Nanobody variants against a CoA-binding domain-containing protein

The target is a CoA-binding domain-containing protein from Bacteroidota, or possibly one domain of it. All structures and effects on binding here are a prediction model's plausible guesses, not measurements.

Target sequence: MKKTTLVIGASLNESRYSNKAIRLLVENEINTLAIGIKEGEVSDVHICVEKELFENIDTVTLYINPIIQKGYYDYILSLKPVRVIFNPGTENNEFIEILKSNNILVEEACTLVLLSTNQYN

Starting nanobody: EVQLVESGGGLVQPGGSLRLSCAASGFTSSYYLISWVRQAPGKGLEWVADILFSGSYSYYVDSVKGRFTISRDNAKKSLYLQMNSLRAEDTAVYYCARSRPNVGGDNYFDHRGQGTLVTVSS

Backbone model:
């Protein structure tokens, strides 16, 4: 069973880190789901604009700032992921402590670096 | 302090080639992308290509795919843009820039150099 990654903060703009992350996840044959503010597709991954009730999420990778994250706390907890990755600029001590108290692994890292150095899985 | 200095521009005929260089100093973080961006006369900044600090992955805007190649030499702290099959629409001032993660809006490229002018004209 392939592990699924949910990208939150997905973008259609090719210059954005989250867009590159989706493309690299797909290139590494990782099942990829995406939520962003504008509906579309990146590497055949549909960007949803609603908080969909996805199942079997292993990893949530965040490309949203701590202010926007406050609206996602309950949603992300409800997905029961194994790991949440805080990409540079998204670090949030409040949410990190919440995740740890719910036995969710926290990684403060760049998803592109993890993928490109074979450290993602 | 990060410093970025571009060179290698010039006047070239359509179909020609140029190799741009960017000397980068003070840039040590492994998670920043280093990008080439360009500004055509009277236009805003357009992202062209970037490369992850590891050097394993490169990204290109569709209009330059297959014609431009980004590379870097970490020992020389240099970034290169090989531009082949140049077209008139490639005419612009080219900058190398640090791409800041999670910066919203249109102007999230941090460029500090004067740029290097590429003119593609018959």
């Amino acid at each position: 069973m392939k592990k699924t990654t949910l990208v939150i903060g997905a973008s259609l703009n090719e210059s954005r880190y989250s867009n590159k992350a989706i493309r690299l996840l797909v290139e590494n044959e990782i099942n990829t789901l995406a939520i962003g503010i504008k509906e579309g597709e990146v590497s055949d991954v549909h960007i949803c604009v609603e908080k969909e009730l996805f199942e079997n999420i292993d990893t949530v990778t965040l490309y949203i700032n701590p202010i926007i994250q406050k609206g996602y706390y309950d949603y992300i907890l409800s997905l029961k992921p194994v790991r949440v990755i805080f990409n540079p600029g998204t670090e949030n001590n409040e949410f990190i402590e919440i995740l740890k108290s719910n036995n969710i692994l926290v990684e403060e890292a760049c998803t592109l670096v993890l993928l490109s150095t074979n450290q993602y899985n | 302090e990060v410093q970025l200095v571009e060179s290698g521009g010039g006047l070239v005929q359509p179909g020609g080639s140029l190799r741009l260089s960017c000397a980068a100093s003070g840039f040590t973080s492994s998670y920043y992308l280093i990008s080439w961006v360009r500004q055509a006369p009277g236009k805003g900044l357009e992202w062209v290509a970037d490369i992850l600090f590891s050097g394993s992955y490169s990204y290109y805007v569709d209009s330059v795919k297959g014609r431009f190649t980004i590379s870097r030499d970490n020992a020389k702290k240099s970034l290169y843009l090989q531009m082949n099959s140049l077209r008139a629409e490639d005419t612009a001032v080219y900058y190398c820039a640090r791409s800041r993660p999670n910066v919203g809006g249109d102007n999230y490229f941090d460029h500090r150099g004067q740029g290097t002018l590429v003119t593609v004209s018959s």

Numbering is sequential along each chain, and residues belong to the nanobody unless marked as the target's. At the start, Leu33 in CDR1 and Pro101 in CDR3 rest against target Tyr17. In CDR2, Asp50 forms a salt bridge with target Lys20, while Leu52, Tyr57 and Tyr59 lie along the target's helices. Each trial mutates the best design so far, called the reference.

Trial 1. What follows from Pro101 to Trp and Tyr108 to Asn in CDR3?

Prediction: The variant ranks lower. Pro101 sits against target Tyr17, whereas Tyr108 has no lasting contact. Tryptophan may be too bulky here, but the variant cannot be placed reliably enough to tell.

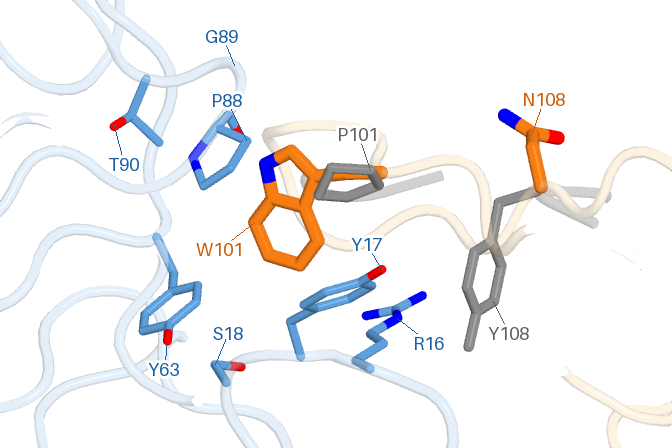
Pro101 to Trp and Tyr108 to Asn near target Tyr17 and Pro88, with old side chains gray, new ones orange and target residues blue. Only one of the repeated predictions is pictured each time, with dashes for its possible hydrogen bonds; the text counts only contacts that most of the models share.

Trial 2. How do Asn102 to Ser, Gly104 to Asn and Tyr108 to Glu fare in CDR3?

Prediction: Predicted affinity decreases. Of the original residues, only Gly104 even grazes the target, at Arg16. The variant's pose is uncertain, so contacts do not explain the loss.

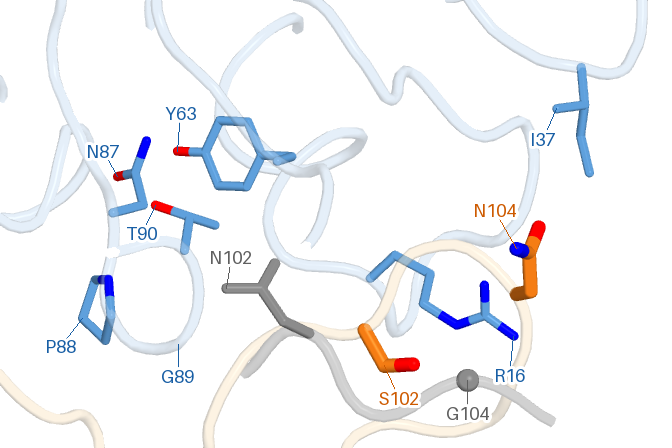
Gly104 to Asn and Asn102 to Ser near target Arg16 and Pro88.

Trial 3. What about Tyr31 to Phe, Ser56 to Thr and Pro101 to Lys, one in each CDR?

Prediction: The combination is computed to be strongly unfavorable. In the reference, Tyr31 meets target Pro88 and Cys110, and Ser56 brushes target Ser116. No dependable pose emerges, though a flexible, charged lysine may suit target Tyr17 less than proline does.

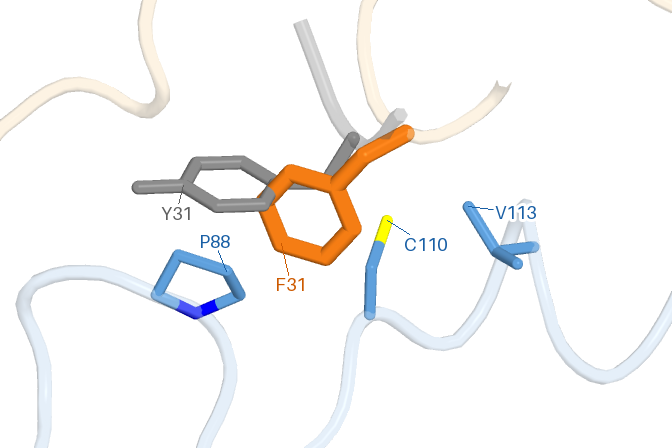
Tyr31 to Phe beside target Pro88, Cys110 and Val113.

Trial 4. What do Val103 to Pro, Gly104 to Asp and Phe109 to Tyr do in CDR3?

Prediction: The modelled interface improves greatly, and this variant becomes the reference. Where valine has no stable contact, Pro103 nestles against target Ile64, Asn65 and Gly89. Both it and Asn102 gain backbone hydrogen bonds with target Arg16. Asp104 hydrogen-bonds to target Asn65, while Tyr109 only skims target Ser15. Proline may stiffen the loop into a matching shape, but the credit belongs to the set.

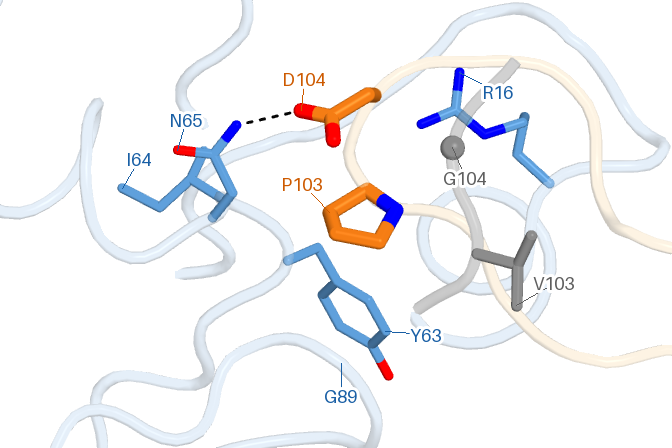
Val103 to Pro and Gly104 to Asp near target Arg16, Ile64 and Asn65, with the old binder laid onto the new pose.

Trial 5. What happens with Tyr31 to Phe and Pro103 to Ala?

Prediction: Predicted affinity decreases sharply. Tyr31, now against target Ala109 and Cys110, loses its hydroxyl, and position 103 loses the ring that meets target Ile64, Asn65 and Gly89. Either could matter, and the new arrangement is unresolved.

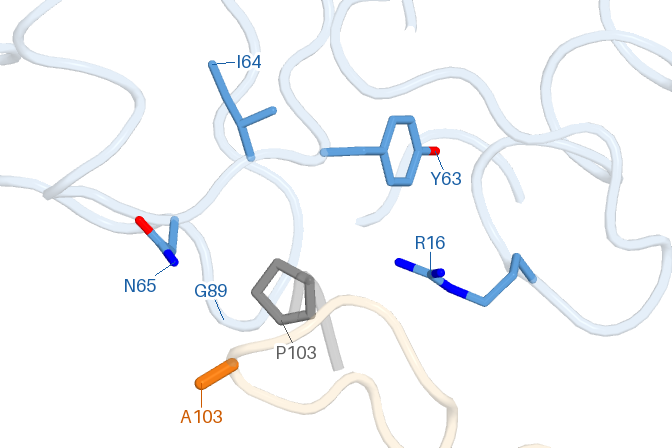
Pro103 to Ala near target Ile64, Asn65 and Gly89, with the variant laid onto the earlier pose.

Trial 6. Where do Leu33 to Met, Tyr57 to Thr and Pro101 to Tyr leave the design?

Prediction: It ranks far lower. In the reference, Leu33 touches target Tyr17 and Lys20, Tyr57 covers target Leu24, Glu27 and Ser116, and Pro101 meets target Tyr17 and Pro88. Threonine may be too short and tyrosine too large, though no trustworthy pose confirms this.

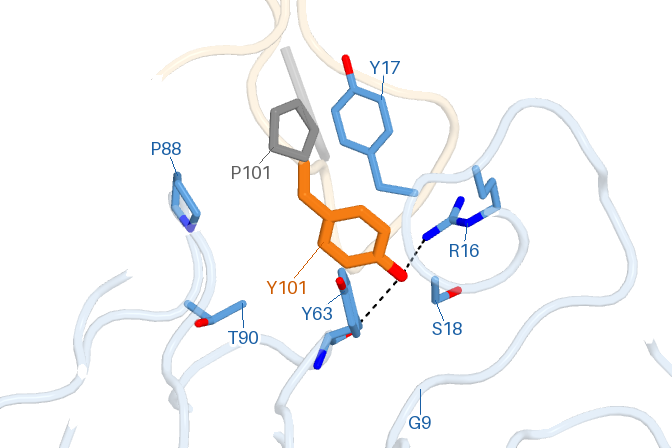
Pro101 to Tyr among target Tyr17, Tyr63 and Pro88.

Trial 7. What is the effect of Leu33 to Trp and Asp104 to Asn?

Prediction: The pair is computed to be very unfavorable. Tryptophan may crowd target Tyr17 and Lys20 where leucine fits, and asparagine removes the charge beside target Asn65. The variant's own contacts remain uncertain.

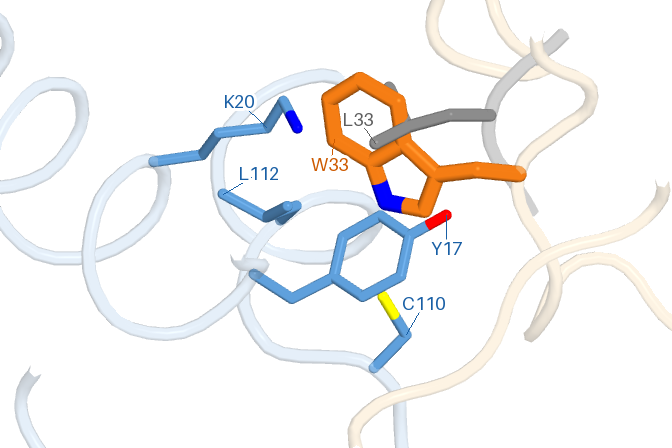
Leu33 to Trp beside target Tyr17, Lys20 and Leu112.

Trial 8. How do Ser54 to Asn in CDR2 and Asp106 to Glu in CDR3 fare?

Prediction: Predicted affinity increases, and both mutations join the reference. Ser54 only brushes target Ser116, whereas the longer Asn54 hydrogen-bonds to it. Position 106 gives up faint contacts with target Asn13 and Arg16. In CDR1, Tyr32 settles onto target Pro88, Cys110 and Val113, as Tyr31 leaves target Cys110 and Leu33 loses its backbone bond with target Tyr17. The gain may reflect the new bond, this repacking or both.

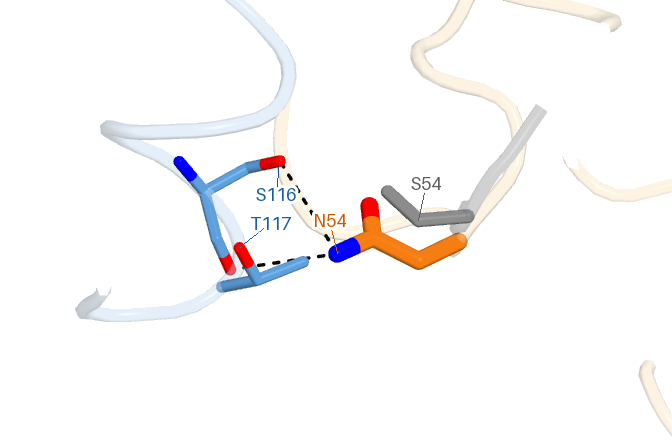
Ser54 to Asn beside target Ser116 and Thr117.

Trial 9. What comes of Pro103 to Ala and Asp104 to Asn?

Prediction: The modelled interface deteriorates markedly. Asn104 keeps the hydrogen bond to target Asn65, but Ala103 hardly reaches the target loops that proline covers, and Tyr32 loses its recent contacts. Reduced packing is a plausible cause.

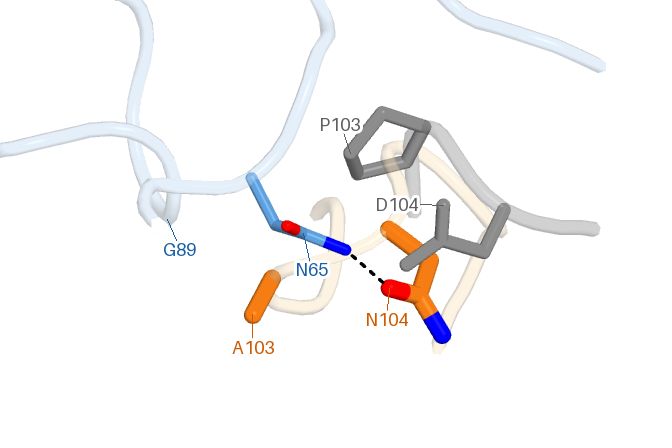
Pro103 to Ala and Asp104 to Asn near target Asn65 and Gly89, with the old binder laid onto the new pose.

Trial 10. What about Asn54 to Asp, with Ser99 to Arg and Arg100 to Ser in CDR3?

Prediction: This set ranks much lower. Asp54 loses the bond to target Ser116, and Tyr32 sheds contacts. Arg99 gains hydrogen bonds to target Ser15 but drops one to target Tyr17 and brings positive charge near target Arg16, which probably repels it. Position 100 stays marginal.

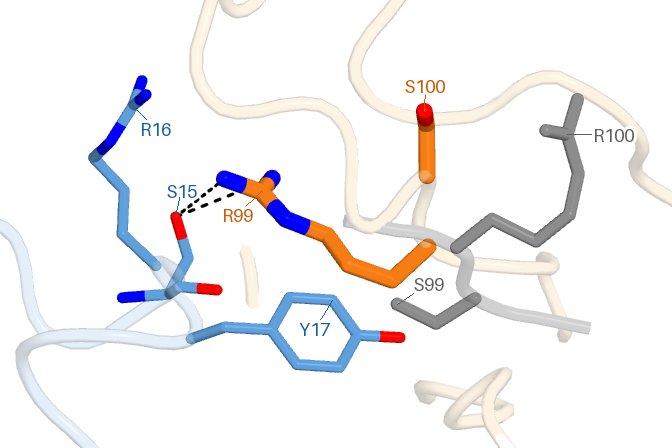
Ser99 to Arg and Arg100 to Ser near target Ser15, Arg16 and Tyr17.

Trial 11. What follows from Ser99 to Arg, Asn102 to Ser and Gly105 to Asp?

Prediction: Predicted affinity decreases steeply. Arg99 again approaches a like charge, this time target Lys20. Positions 102 and 105 lose their backbone bonds with target Arg16, suggesting a less well seated loop, and Tyr32 loses packing too.

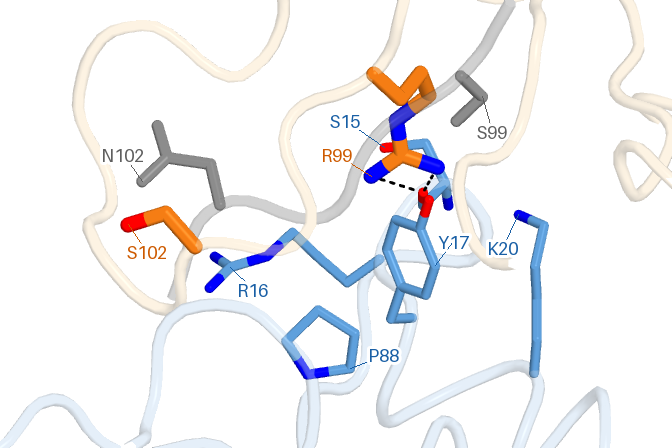
Ser99 to Arg and Asn102 to Ser near target Arg16, Tyr17 and Lys20.

Trial 12. How does the design respond to Pro101 to Phe and Gly105 to Thr?

Prediction: The change is computed to be highly unfavorable. Phe101 keeps target Tyr17 but trades target Pro88 for Tyr63, and Tyr32 leaves the Pro88 patch as well. Thr105 retains the backbone bond with target Arg16, and Glu106 gains a hydrogen bond to target Asn13. The larger ring may disturb neighboring packing.

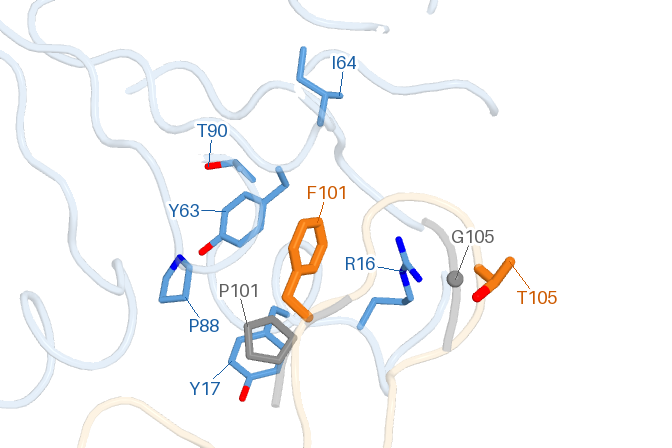
Pro101 to Phe and Gly105 to Thr near target Arg16, Tyr17 and Tyr63.

Trial 13. What do Tyr32 to Trp, Asp104 to Asn and Gly105 to Glu bring?

Prediction: The modelled interface deteriorates substantially. Despite its size, Trp32 only grazes target Tyr17, Pro88 and Val113, suggesting a poorer fit than tyrosine's. Asn104 lacks the bond to target Asn65, although Glu105 keeps the backbone bond with target Arg16.

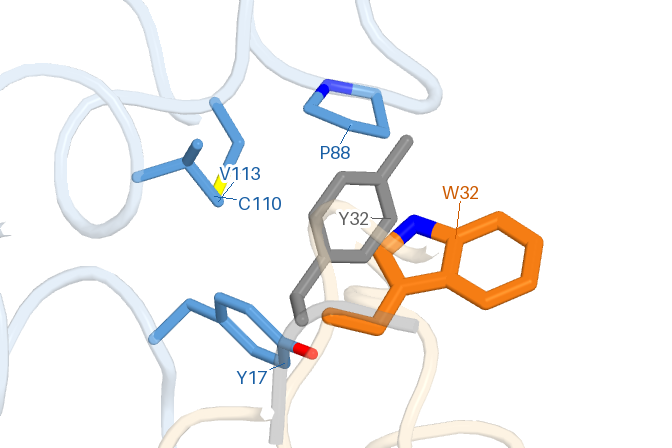
Tyr32 to Trp among target Tyr17, Pro88, Cys110 and Val113.

Trial 14. What results from Tyr57 to Ala and Pro103 to Leu?

Prediction: The variant ranks far lower. Ala57 gives up target Leu24 and Glu27, and Leu103 holds none of proline's contacts. The pose shifts, with Ser56 replacing Asn54 as the partner of target Ser116. Hydrophobicity alone seems insufficient at 103.

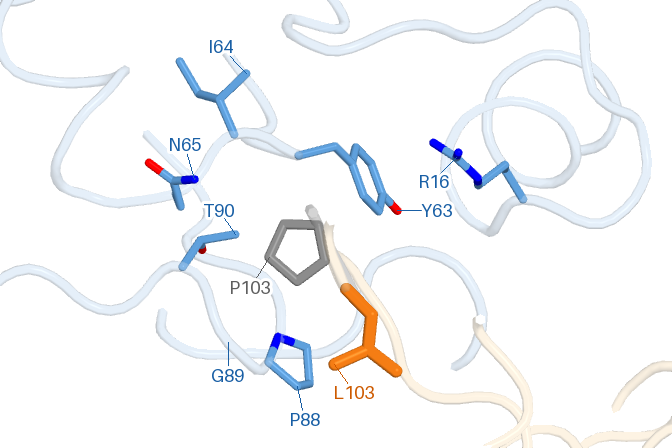
Pro103 to Leu near target Arg16, Ile64, Asn65 and Gly89.

Trial 15. What happens with Asp104 to Asn and Gly105 to Asn?

Prediction: Predicted affinity decreases. Both positions keep their bonds, to target Asn65 and Arg16 respectively, so local contacts do not explain it. Elsewhere, Leu33 leaves target Leu112 but regains its backbone bond with target Tyr17, to which Ser99 loses a hydrogen bond.

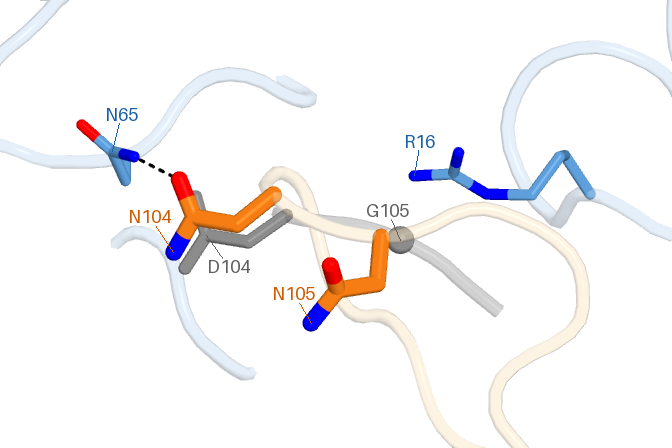
Asp104 to Asn and Gly105 to Asn beside target Arg16 and Asn65.

The best design overall comes from trial 8 and ranks far above the start, with a confidently modelled interface. It carries Ser54 to Asn, Val103 to Pro, Gly104 to Asp, Asp106 to Glu and Phe109 to Tyr.

Final nanobody: EVQLVESGGGLVQPGGSLRLSCAASGFTSSYYLISWVRQAPGKGLEWVADILFNGSYSYYVDSVKGRFTISRDNAKKSLYLQMNSLRAEDTAVYYCARSRPNPDGENYYDHRGQGTLVTVSS

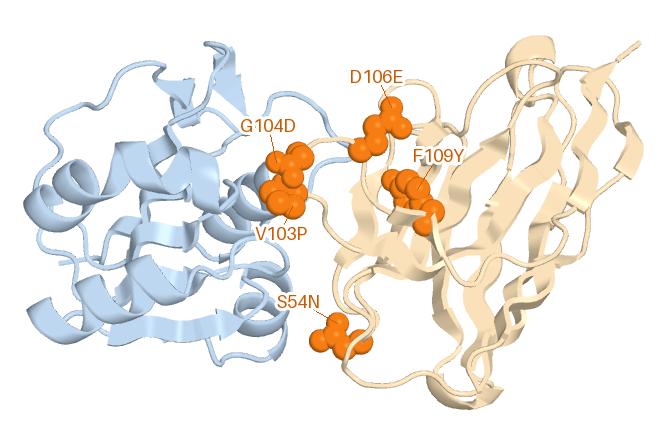
The whole final complex, with the target pale blue, the binder pale orange and side chains that differ from the start as orange spheres.

The predictions favor a compact CDR3: Pro101 against target Tyr17 and Pro88, Pro103 against target Ile64, Asn65 and Gly89, Asp104 bonded to target Asn65, and backbone bonds with target Arg16 from positions 102, 103 and 105. Around it, they favor Tyr32 on the nonpolar patch at target Pro88, Cys110 and Val113, Leu33 beside target Tyr17, aromatic Tyr57 over target Leu24, and the Asn54 amide reaching target Ser116. The salt bridge from Asp50 to target Lys20 remains in the final design but is untested.

Because every trial combines mutations, individual preferences are inferences. On that footing, the predictions argue against extra bulk at 32, 33 and 101, arginine at 99 near the target's positive charges, and replacing Pro103, Asp104 or Gly105.